# Substitutions in a minibinder against a Paeniglutamicibacter cupin domain-containing protein

The target is a cupin domain-containing protein from Paeniglutamicibacter.

Target sequence: MSAKEFPQLLGGQALRVNRVPLNPEPVSTEHVSGEPATTATVPLGTLAGTEFGIWEMGVGSVYDVEAEEIFVVTAGHGTVVIEPFDGHPARTADLVPGTVMRLSAGMKTTWTVTEPLRKIYFTVADEPRGSE

Starting binder sequence: MTDREREIRALREEVRELRREGKLTDEQARKALRILDDAEESGVGFQAIRIFKARLALYADEPFSEWYRRLFQ

The predicted pose of the binder on its target:
Amino acid sequence: MSAKEFPQLLGGQALRVNRVPLNPEPVSTEHVSGEPATTATVPLGTLAGTEFGIWEMGVGSVYDVEAEEIFVVTAGHGTVVIEPFDGHPARTADLVPGTVMRLSAGMKTTWTVTEPLRKIYFTVADEPRGSE
Amino acid sequence: MTDREREIRALREEVRELRREGKLTDEQARKALRILDDAEESGVGFQAIRIFKARLALYADEPFSEWYRRLFQ
Repeated sequence: MSAKEFPQLLGGQALRVNRVPLNPEPVSTEHVSGEPATTATVPLGTLAGTEFGIWEMGVGSVYDVEAEEIFVVTAGHGTVVIEPFDGHPARTADLVPGTVMRLSAGMKTTWTVTEPLRKIYFTVADEPRGSE
Repeated sequence: MTDREREIRALREEVRELRREGKLTDEQARKALRILDDAEESGVGFQAIRIFKARLALYADEPFSEWYRRLFQ
């Protein structure tokens, strides 16, 4: 049986990422790292085993544990602090429109947003590791 | 129980309900449950879980699905 497709952005379609209205939800208290924040997500589909979509974080700070991901910031302002990982010390990156960043699965991060931040993310699509 | 664990549990129940309602095929539901199992085991965080939640909403929530389709017009 052919793989089932979720609804997605189709060939030839285009979106204005910063014009897409999103539906922010509060981040749960266990992930808040100071001031409360919201996030919103709109998945856009898959390409060659990668899932992609739009993510937004409102002003505030959030802890997270990352999946494998590349992202491009399209709007807003903030920073991300990555805890020591894989023998590397803690690192900080500025998040401004045009920032491209890669995250490795398992990285522990704190995102601090000062202007609502929007990004396009690309992550490994829904292939479970359970086949190992 | 953490909020993460509670959210994953709620998503499993939603997948099962969508299967019972015929909104997901058996194969889609099985794959979705495996993704949630892998997420729980790996400790993957909040963004990853919310991405999955948003994809599931395309099948579960008709107003959201209708809005989503209009984005591409």

All structures and outcomes described here are computed predictions, untested by experiment.

## 1. Arg4 to Val, Glu27 to Met, Arg55 to Leu

In the starting binder, the first baseline, Arg4 hydrogen-bonds through its backbone to target Glu30, and Glu27 has no stable contact. Arg55 lies against target Phe6 and Pro43 and forms a salt bridge with Glu51. With the substitutions, predicted affinity is far lower. No reliable binding mode emerges; one possibility is that leucine is too short to span the patch under position 55.

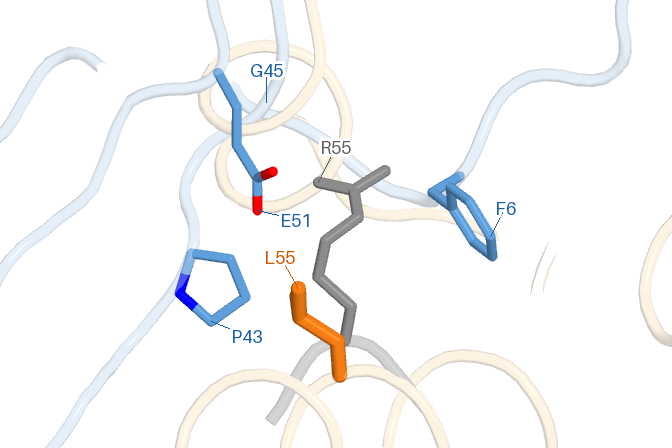
Arg55 (gray) to Leu (orange), overlaid on the baseline pose, with target Phe6, Pro43 and Glu51 (blue). Dashes in these pictures mark polar contacts in a single prediction; the text counts only contacts that most of the models share.

## 2. Ile35 to Thr, Ser65 to Arg, Tyr68 to Trp

Binder Ile35 touches target Asp126, and Ser65 has no regular partner. Tyr68 contacts target Pro7, Gln8 and Val42 and hydrogen-bonds to the Pro43 backbone. The substitutions are predicted to stabilize the complex, and this design becomes the baseline. Trp68 keeps the hydrogen bond and trades target Val42 for Leu44, while Arg65 grazes Pro7 and Thr35 disengages. The larger indole may cover this mostly nonpolar patch better, offsetting lost salt bridges to target Glu25.

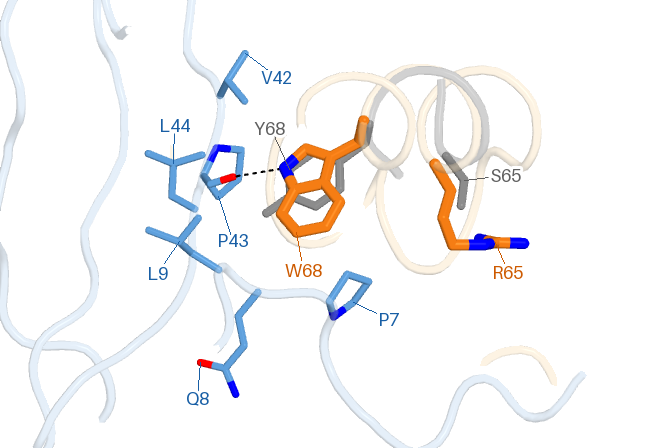
Tyr68 to Trp and Ser65 to Arg, with target Pro7, Gln8, Pro43 and Leu44.

## 3. Ala48 to Asn, Ala54 to Ile, Phe72 to Tyr

Binder Ala48 brushes target Ala67, Ala54 rests on target Thr41 and Pro43, and Phe72 meets target Leu9, Gln13 and Leu15. Predicted affinity drops sharply, and the binder cannot be placed with confidence. Isoleucine may crowd the target strand, or tyrosine's hydroxyl may suit the leucines poorly.

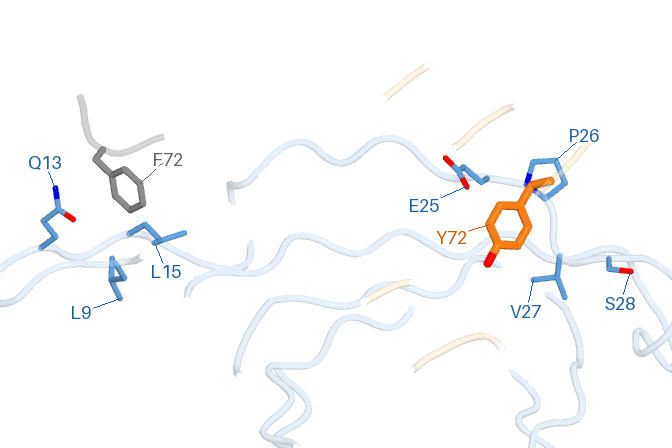
Phe72 to Tyr, overlaid on the baseline pose, with target Leu9, Gln13 and Leu15.

## 4. Ile51 to Met, Tyr59 to Lys, Ala60 to Ser

On the binder's third helix, Ile51 touches target Tyr121, Tyr59 touches target Phe6, and Ala60 makes no lasting contact. Predicted affinity is higher, and all three substitutions are carried forward. Met51 adds target Thr41, while Lys59 retains target Phe6 and hydrogen-bonds to the backbones of Ala3 and Glu5. Flexibility probably helps both side chains reach these partners, though their contributions cannot be separated.

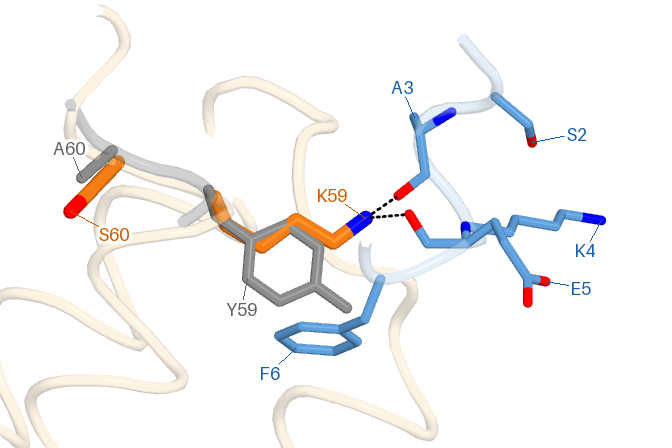
Tyr59 to Lys and Ala60 to Ser, with target Ala3, Glu5 and Phe6.

## 5. Ala54 to Gly, Leu58 to Met, Phe72 to Leu

Binder Ala54 and Leu58 share target Pro43, and Phe72 lies against target Leu9 and Leu15. This combination is predicted to destabilize the complex greatly. Its contacts are uncertain, but glycine may loosen the helix, and leucine may fill less space than the aromatic ring.

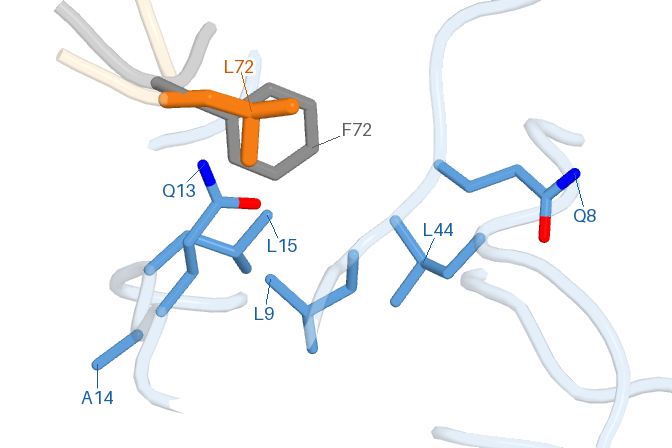
Phe72 to Leu, with target Leu9, Gln13 and Leu15.

## 6. Thr2 to His, Lys31 to Asp, Arg55 to Ala

Binder Thr2 and Lys31 lightly touch target Glu30 and Asp126, respectively, while Arg55 pairs with target Glu51. The design has much lower predicted affinity and no dependable pose. Alanine removes most of the side chain at 55, and Asp31 may repel target Asp126.

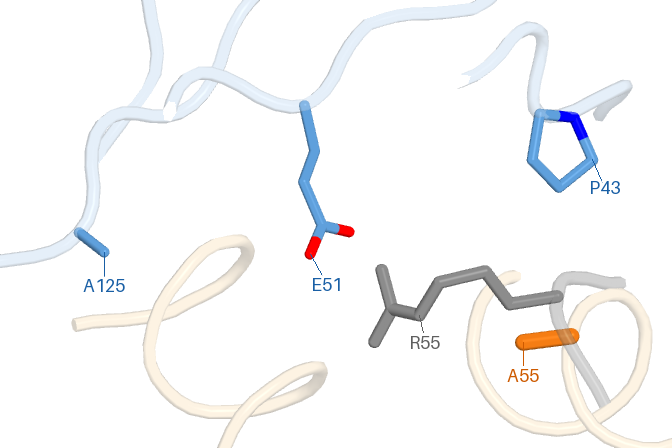
Arg55 to Ala, with target Pro43, Glu51 and Ala125.

## 7. Phe46 to Tyr, Ala54 to Glu, Phe72 to Leu

Binder Phe46 sits among target Val27, His31, Thr39, Val62 and Asp64. Ala54 faces target Thr41 and Pro43, and Phe72 faces target Leu9 and Leu15. Strong destabilization of the complex is predicted, leaving the binding mode unresolved. Burying a hydroxyl at 46 or a charge at 54 could be costly, as could losing the ring at 72.

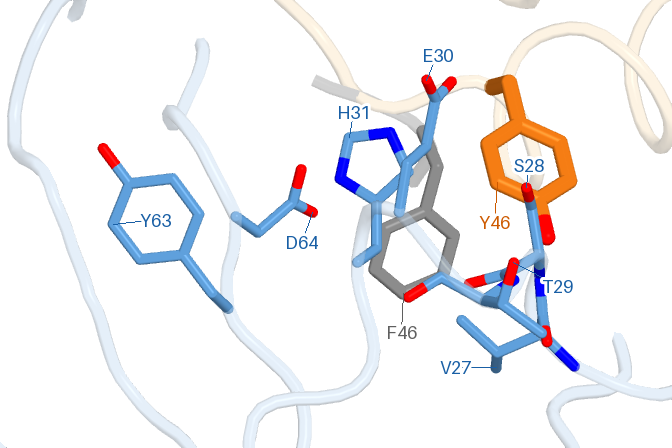
Phe46 to Tyr, overlaid on the baseline pose, with target Val27, His31 and Asp64.

## 8. Leu24 to Trp, Arg50 to Gln, Leu71 to Phe

Binder Leu24 and Leu71 contact target Phe6 and Val20, respectively. Arg50 hydrogen-bonds to target Thr39 and the backbones of Glu25 and Pro26. Predicted affinity falls far below the baseline. Without a trustworthy pose the cause is unclear, although either new ring may be too bulky for a leucine site.

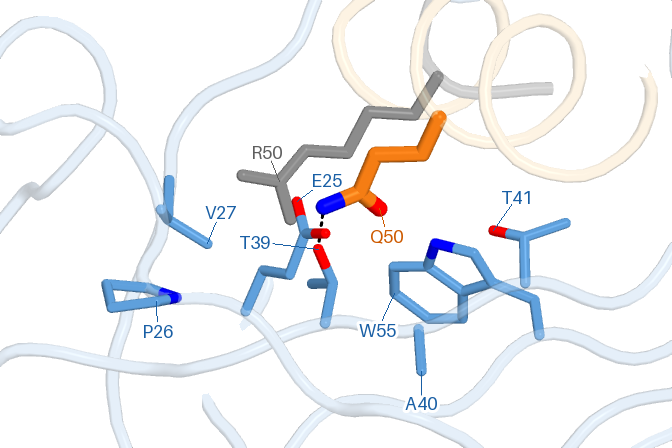
Arg50 to Gln, with target Glu25, Pro26 and Thr39.

## 9. Leu24 to Met, Gly45 to Ser, Lys59 to Tyr

Binder Leu24 and Lys59 both touch target Phe6, with Lys59 also bonding to the nearby backbone. Binder Gly45 makes a main-chain hydrogen bond with target Val65. The substitutions are predicted to destabilize the complex severely, and no clear interface results. Tyrosine probably forfeits the lysine's hydrogen bonds, while serine may strain the binder's loop.

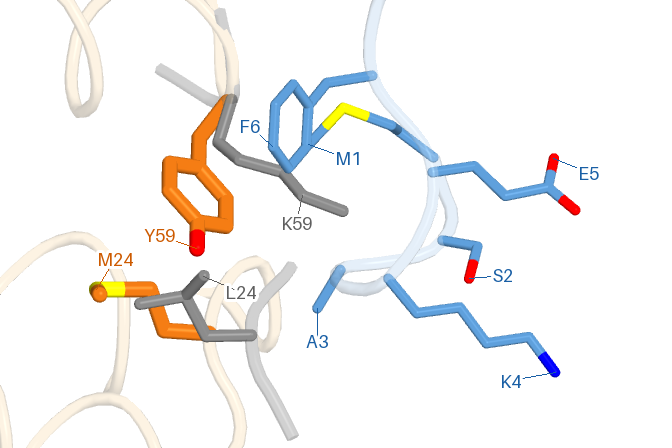
Lys59 to Tyr and Leu24 to Met, with target Ala3, Glu5 and Phe6.

## 10. Glu27 to Arg, Lys59 to Arg, Leu71 to Met

Binder Glu27 lacks a consistent partner, Lys59 engages target Ala3, Glu5 and Phe6, and Leu71 touches target Val20. Predicted affinity is much lower. No reliable contacts are available to explain this, but preserving charge at 59 and hydrophobicity at 71 is insufficient in this combination.

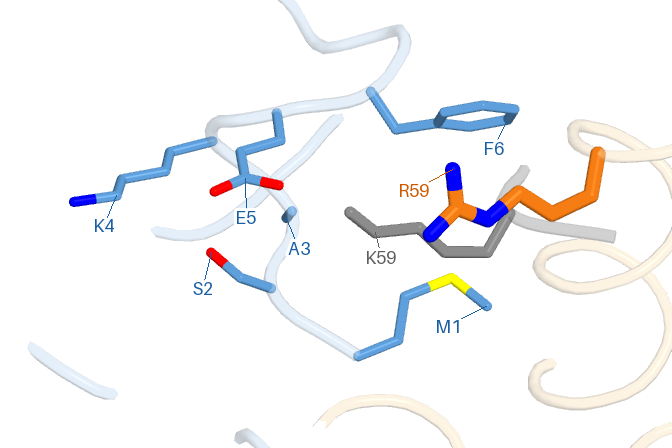
Lys59 to Arg, with target Ala3, Glu5 and Phe6.

## 11. Lys23 to Glu, Gln28 to Leu, Leu71 to Lys

Binder Lys23 skims target Ala3, Gln28 hydrogen-bonds to the target Lys4 backbone, and Leu71 rests on target Val20. The result is far lower predicted affinity, with the binder's placement uncertain. Leucine cannot supply the glutamine's side-chain hydrogen bond, and Lys71 would put a charge beside a nonpolar residue.

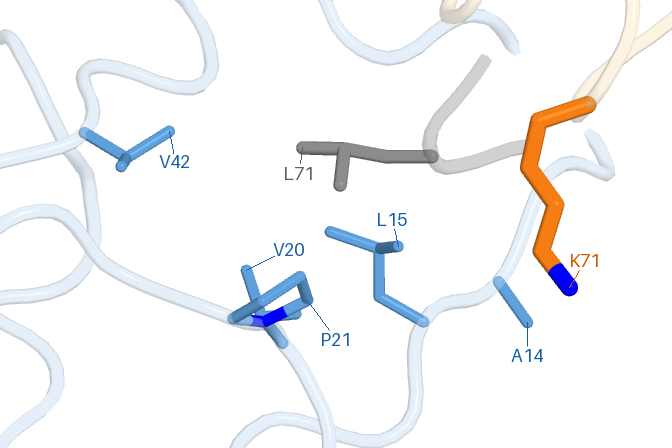
Leu71 to Lys, overlaid on the baseline pose, with target Val20, Pro21 and Val42.

## 12. Gly45 to Ser, Met51 to Ile, Trp68 to Tyr

Binder Gly45 bonds to the target Val65 backbone, Met51 spans target Thr41 and Tyr121, and Trp68 covers target Pro7, Gln8 and Leu44. Together the substitutions are predicted to destabilize the complex greatly. Ser45 keeps the backbone bond and touches target Glu66, but Ile51 loses target Thr41, and Tyr68 exchanges target Gln8 and Leu44 for Val42. The two reversions may undo earlier packing gains, although serine, also present in design 9, could contribute.

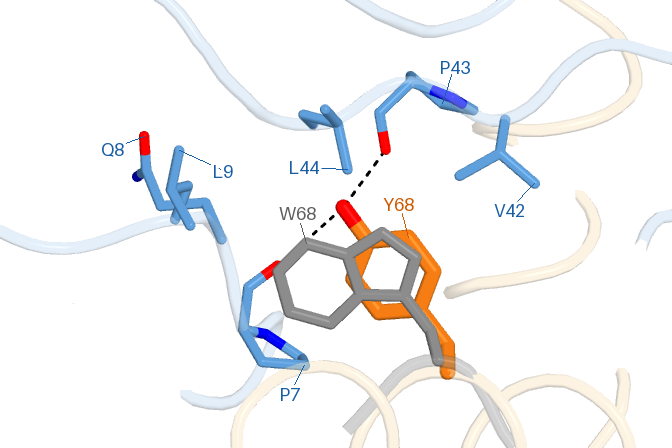
Trp68 to Tyr, with target Pro7, Gln8, Val42 and Leu44.

## 13. Asp38 to Arg, Arg50 to Asn, Phe64 to Tyr

Binder Asp38 has no persistent contact, Arg50 bonds to target Glu25, Pro26 and Thr39, and Phe64 just reaches target Pro43. Predicted affinity is higher, making this design the baseline. Arg38 lies against target Glu127, while Asn50 and Tyr64 make only light contacts. The charge reversal at 38 plausibly suits the target's acidic tail, and the Arg50 hydrogen bonds appear dispensable.

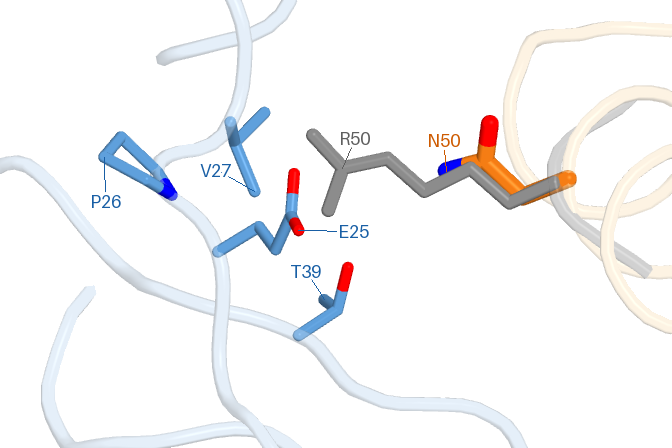
Arg50 to Asn, with target Glu25, Pro26 and Thr39.

## 14. Glu17 to Gln, Ala39 to Tyr, Arg55 to Met

Neither Glu17 nor Ala39 of the binder regularly contacts the target, whereas Arg55 touches target Phe6 and pairs with Glu51. These substitutions are predicted to stabilize the complex and are retained. Met55 lies across target Phe6, Pro43, Gly45 and Glu51, Tyr39 reaches target Ala67, and Gln17 stays unengaged. The added packing may outweigh the lost salt bridge, suggesting that length matters more than charge at 55.

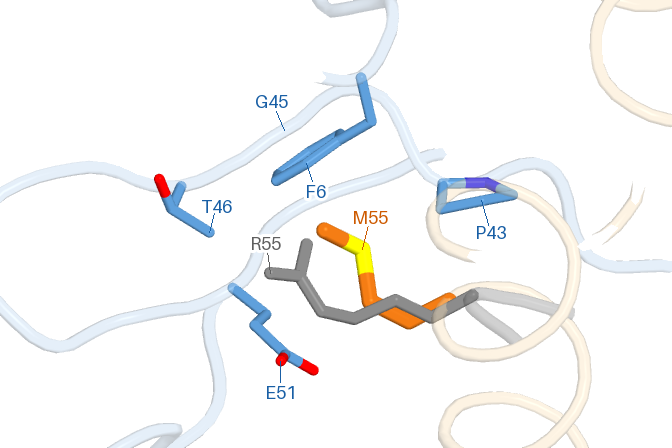
Arg55 to Met, with target Phe6, Pro43, Gly45 and Glu51.

## 15. Phe46 to Asn, Met55 to Arg, Tyr64 to Leu

Binder Phe46 contacts target Val27, Thr39, Val62 and Asp64, while Met55 and Tyr64 both lean on target Pro43. Predicted affinity is far lower. Asn46 keeps its backbone bond to target Asp64 but packs only against Val27, and Leu64 disengages. Arg55 regains the salt bridge to target Glu51, which apparently cannot compensate for the lost aromatic packing.

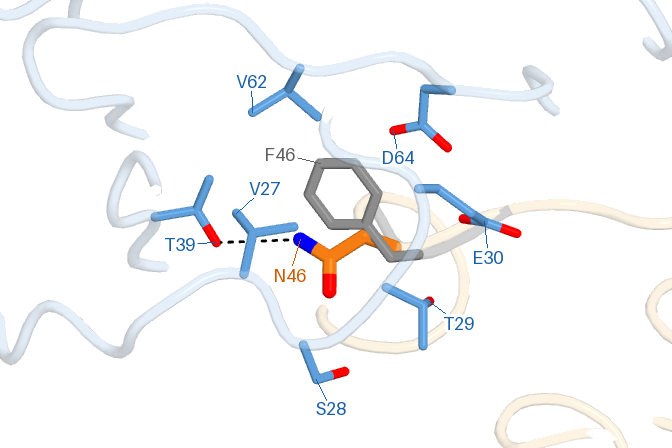
Phe46 to Asn, with target Val27, Thr39, Val62 and Asp64.

## 16. Gln28 to Lys, Gly43 to Ala, Ala54 to Val

Binder Gln28 bonds to the target Lys4 backbone, Gly43 grazes target Val65, and Ala54 abuts target Pro43. A large destabilization is predicted, with no well-defined pose. Branched valine may be too wide at 54, as suspected for isoleucine, though the other substitutions could also be responsible.

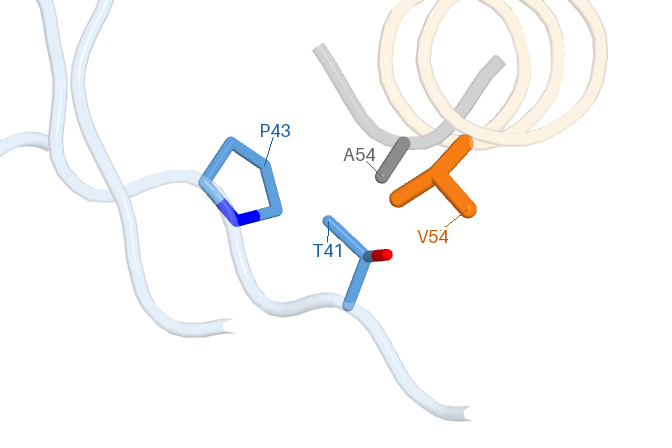
Ala54 to Val, with target Thr41 and Pro43.

## 17. Gly22 to Trp, Tyr39 to Thr, Leu58 to Trp

Binder Gly22 brushes target Ala3, Tyr39 touches target Ala67, and Leu58 fits among target Phe6, Pro7 and Pro43. Predicted affinity falls steeply, and the new contacts cannot be assigned. Tryptophan may overfill the site at 58 or distort the loop at 22.

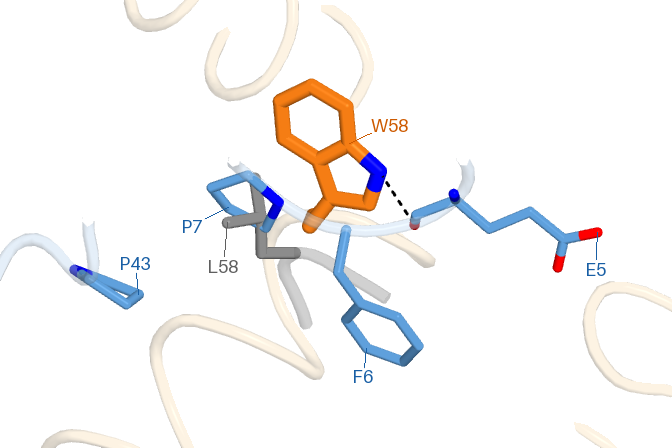
Leu58 to Trp, with target Phe6, Pro7 and Pro43.

## Final design and interface preferences

Design 14 is the best overall, with far higher predicted affinity than the start. It combines the substitutions of designs 2, 4, 13 and 14.

Final binder sequence: MTDREREIRALREEVRQLRREGKLTDEQARKALRTLDRYEESGVGFQAINMFKAMLALKSDEPYREWWRRLFQ

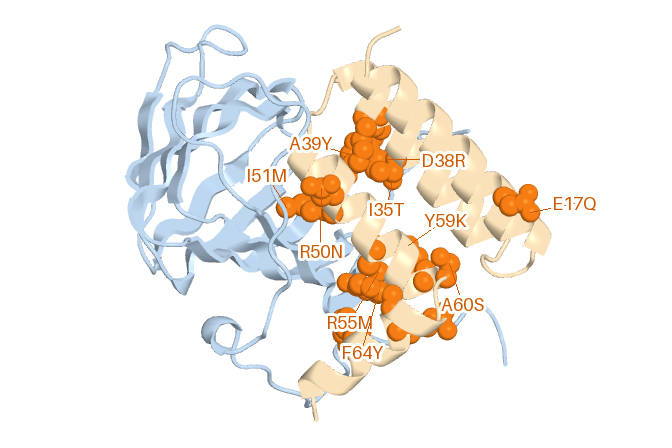
The final complex, with the target pale blue, the binder pale orange and side chains that differ from the start as orange spheres.

Because no substitution is tested alone, preferences at single positions are inferences. The predictions favor a largely nonpolar face on the binder's third helix. This comprises a phenyl ring at 46 against target Val27 and Val62, flexible methionines at 51 and 55, and alanine at 54 and leucine at 58 over target Pro43. On the fourth helix they favor Trp68 against target Pro7 and Leu44, Leu71 on target Val20, and Phe72 on target Leu9 and Leu15.

Around this core, the favored binder keeps backbone hydrogen bonds from Gly45, Phe46 and Gln47 to target Asp64 and Val65. It places positive residues at 31, 34 and 38 near the target's acidic tail, Tyr39 on target Ala67, and Lys59 beside target Phe6 and Glu51.

The predictions disfavor designs that enlarge or shrink binder Ala54, shorten the side chain at 55, put serine at 45, or replace Phe46, Leu58, Lys59, Leu71 or Phe72, even with similar residues.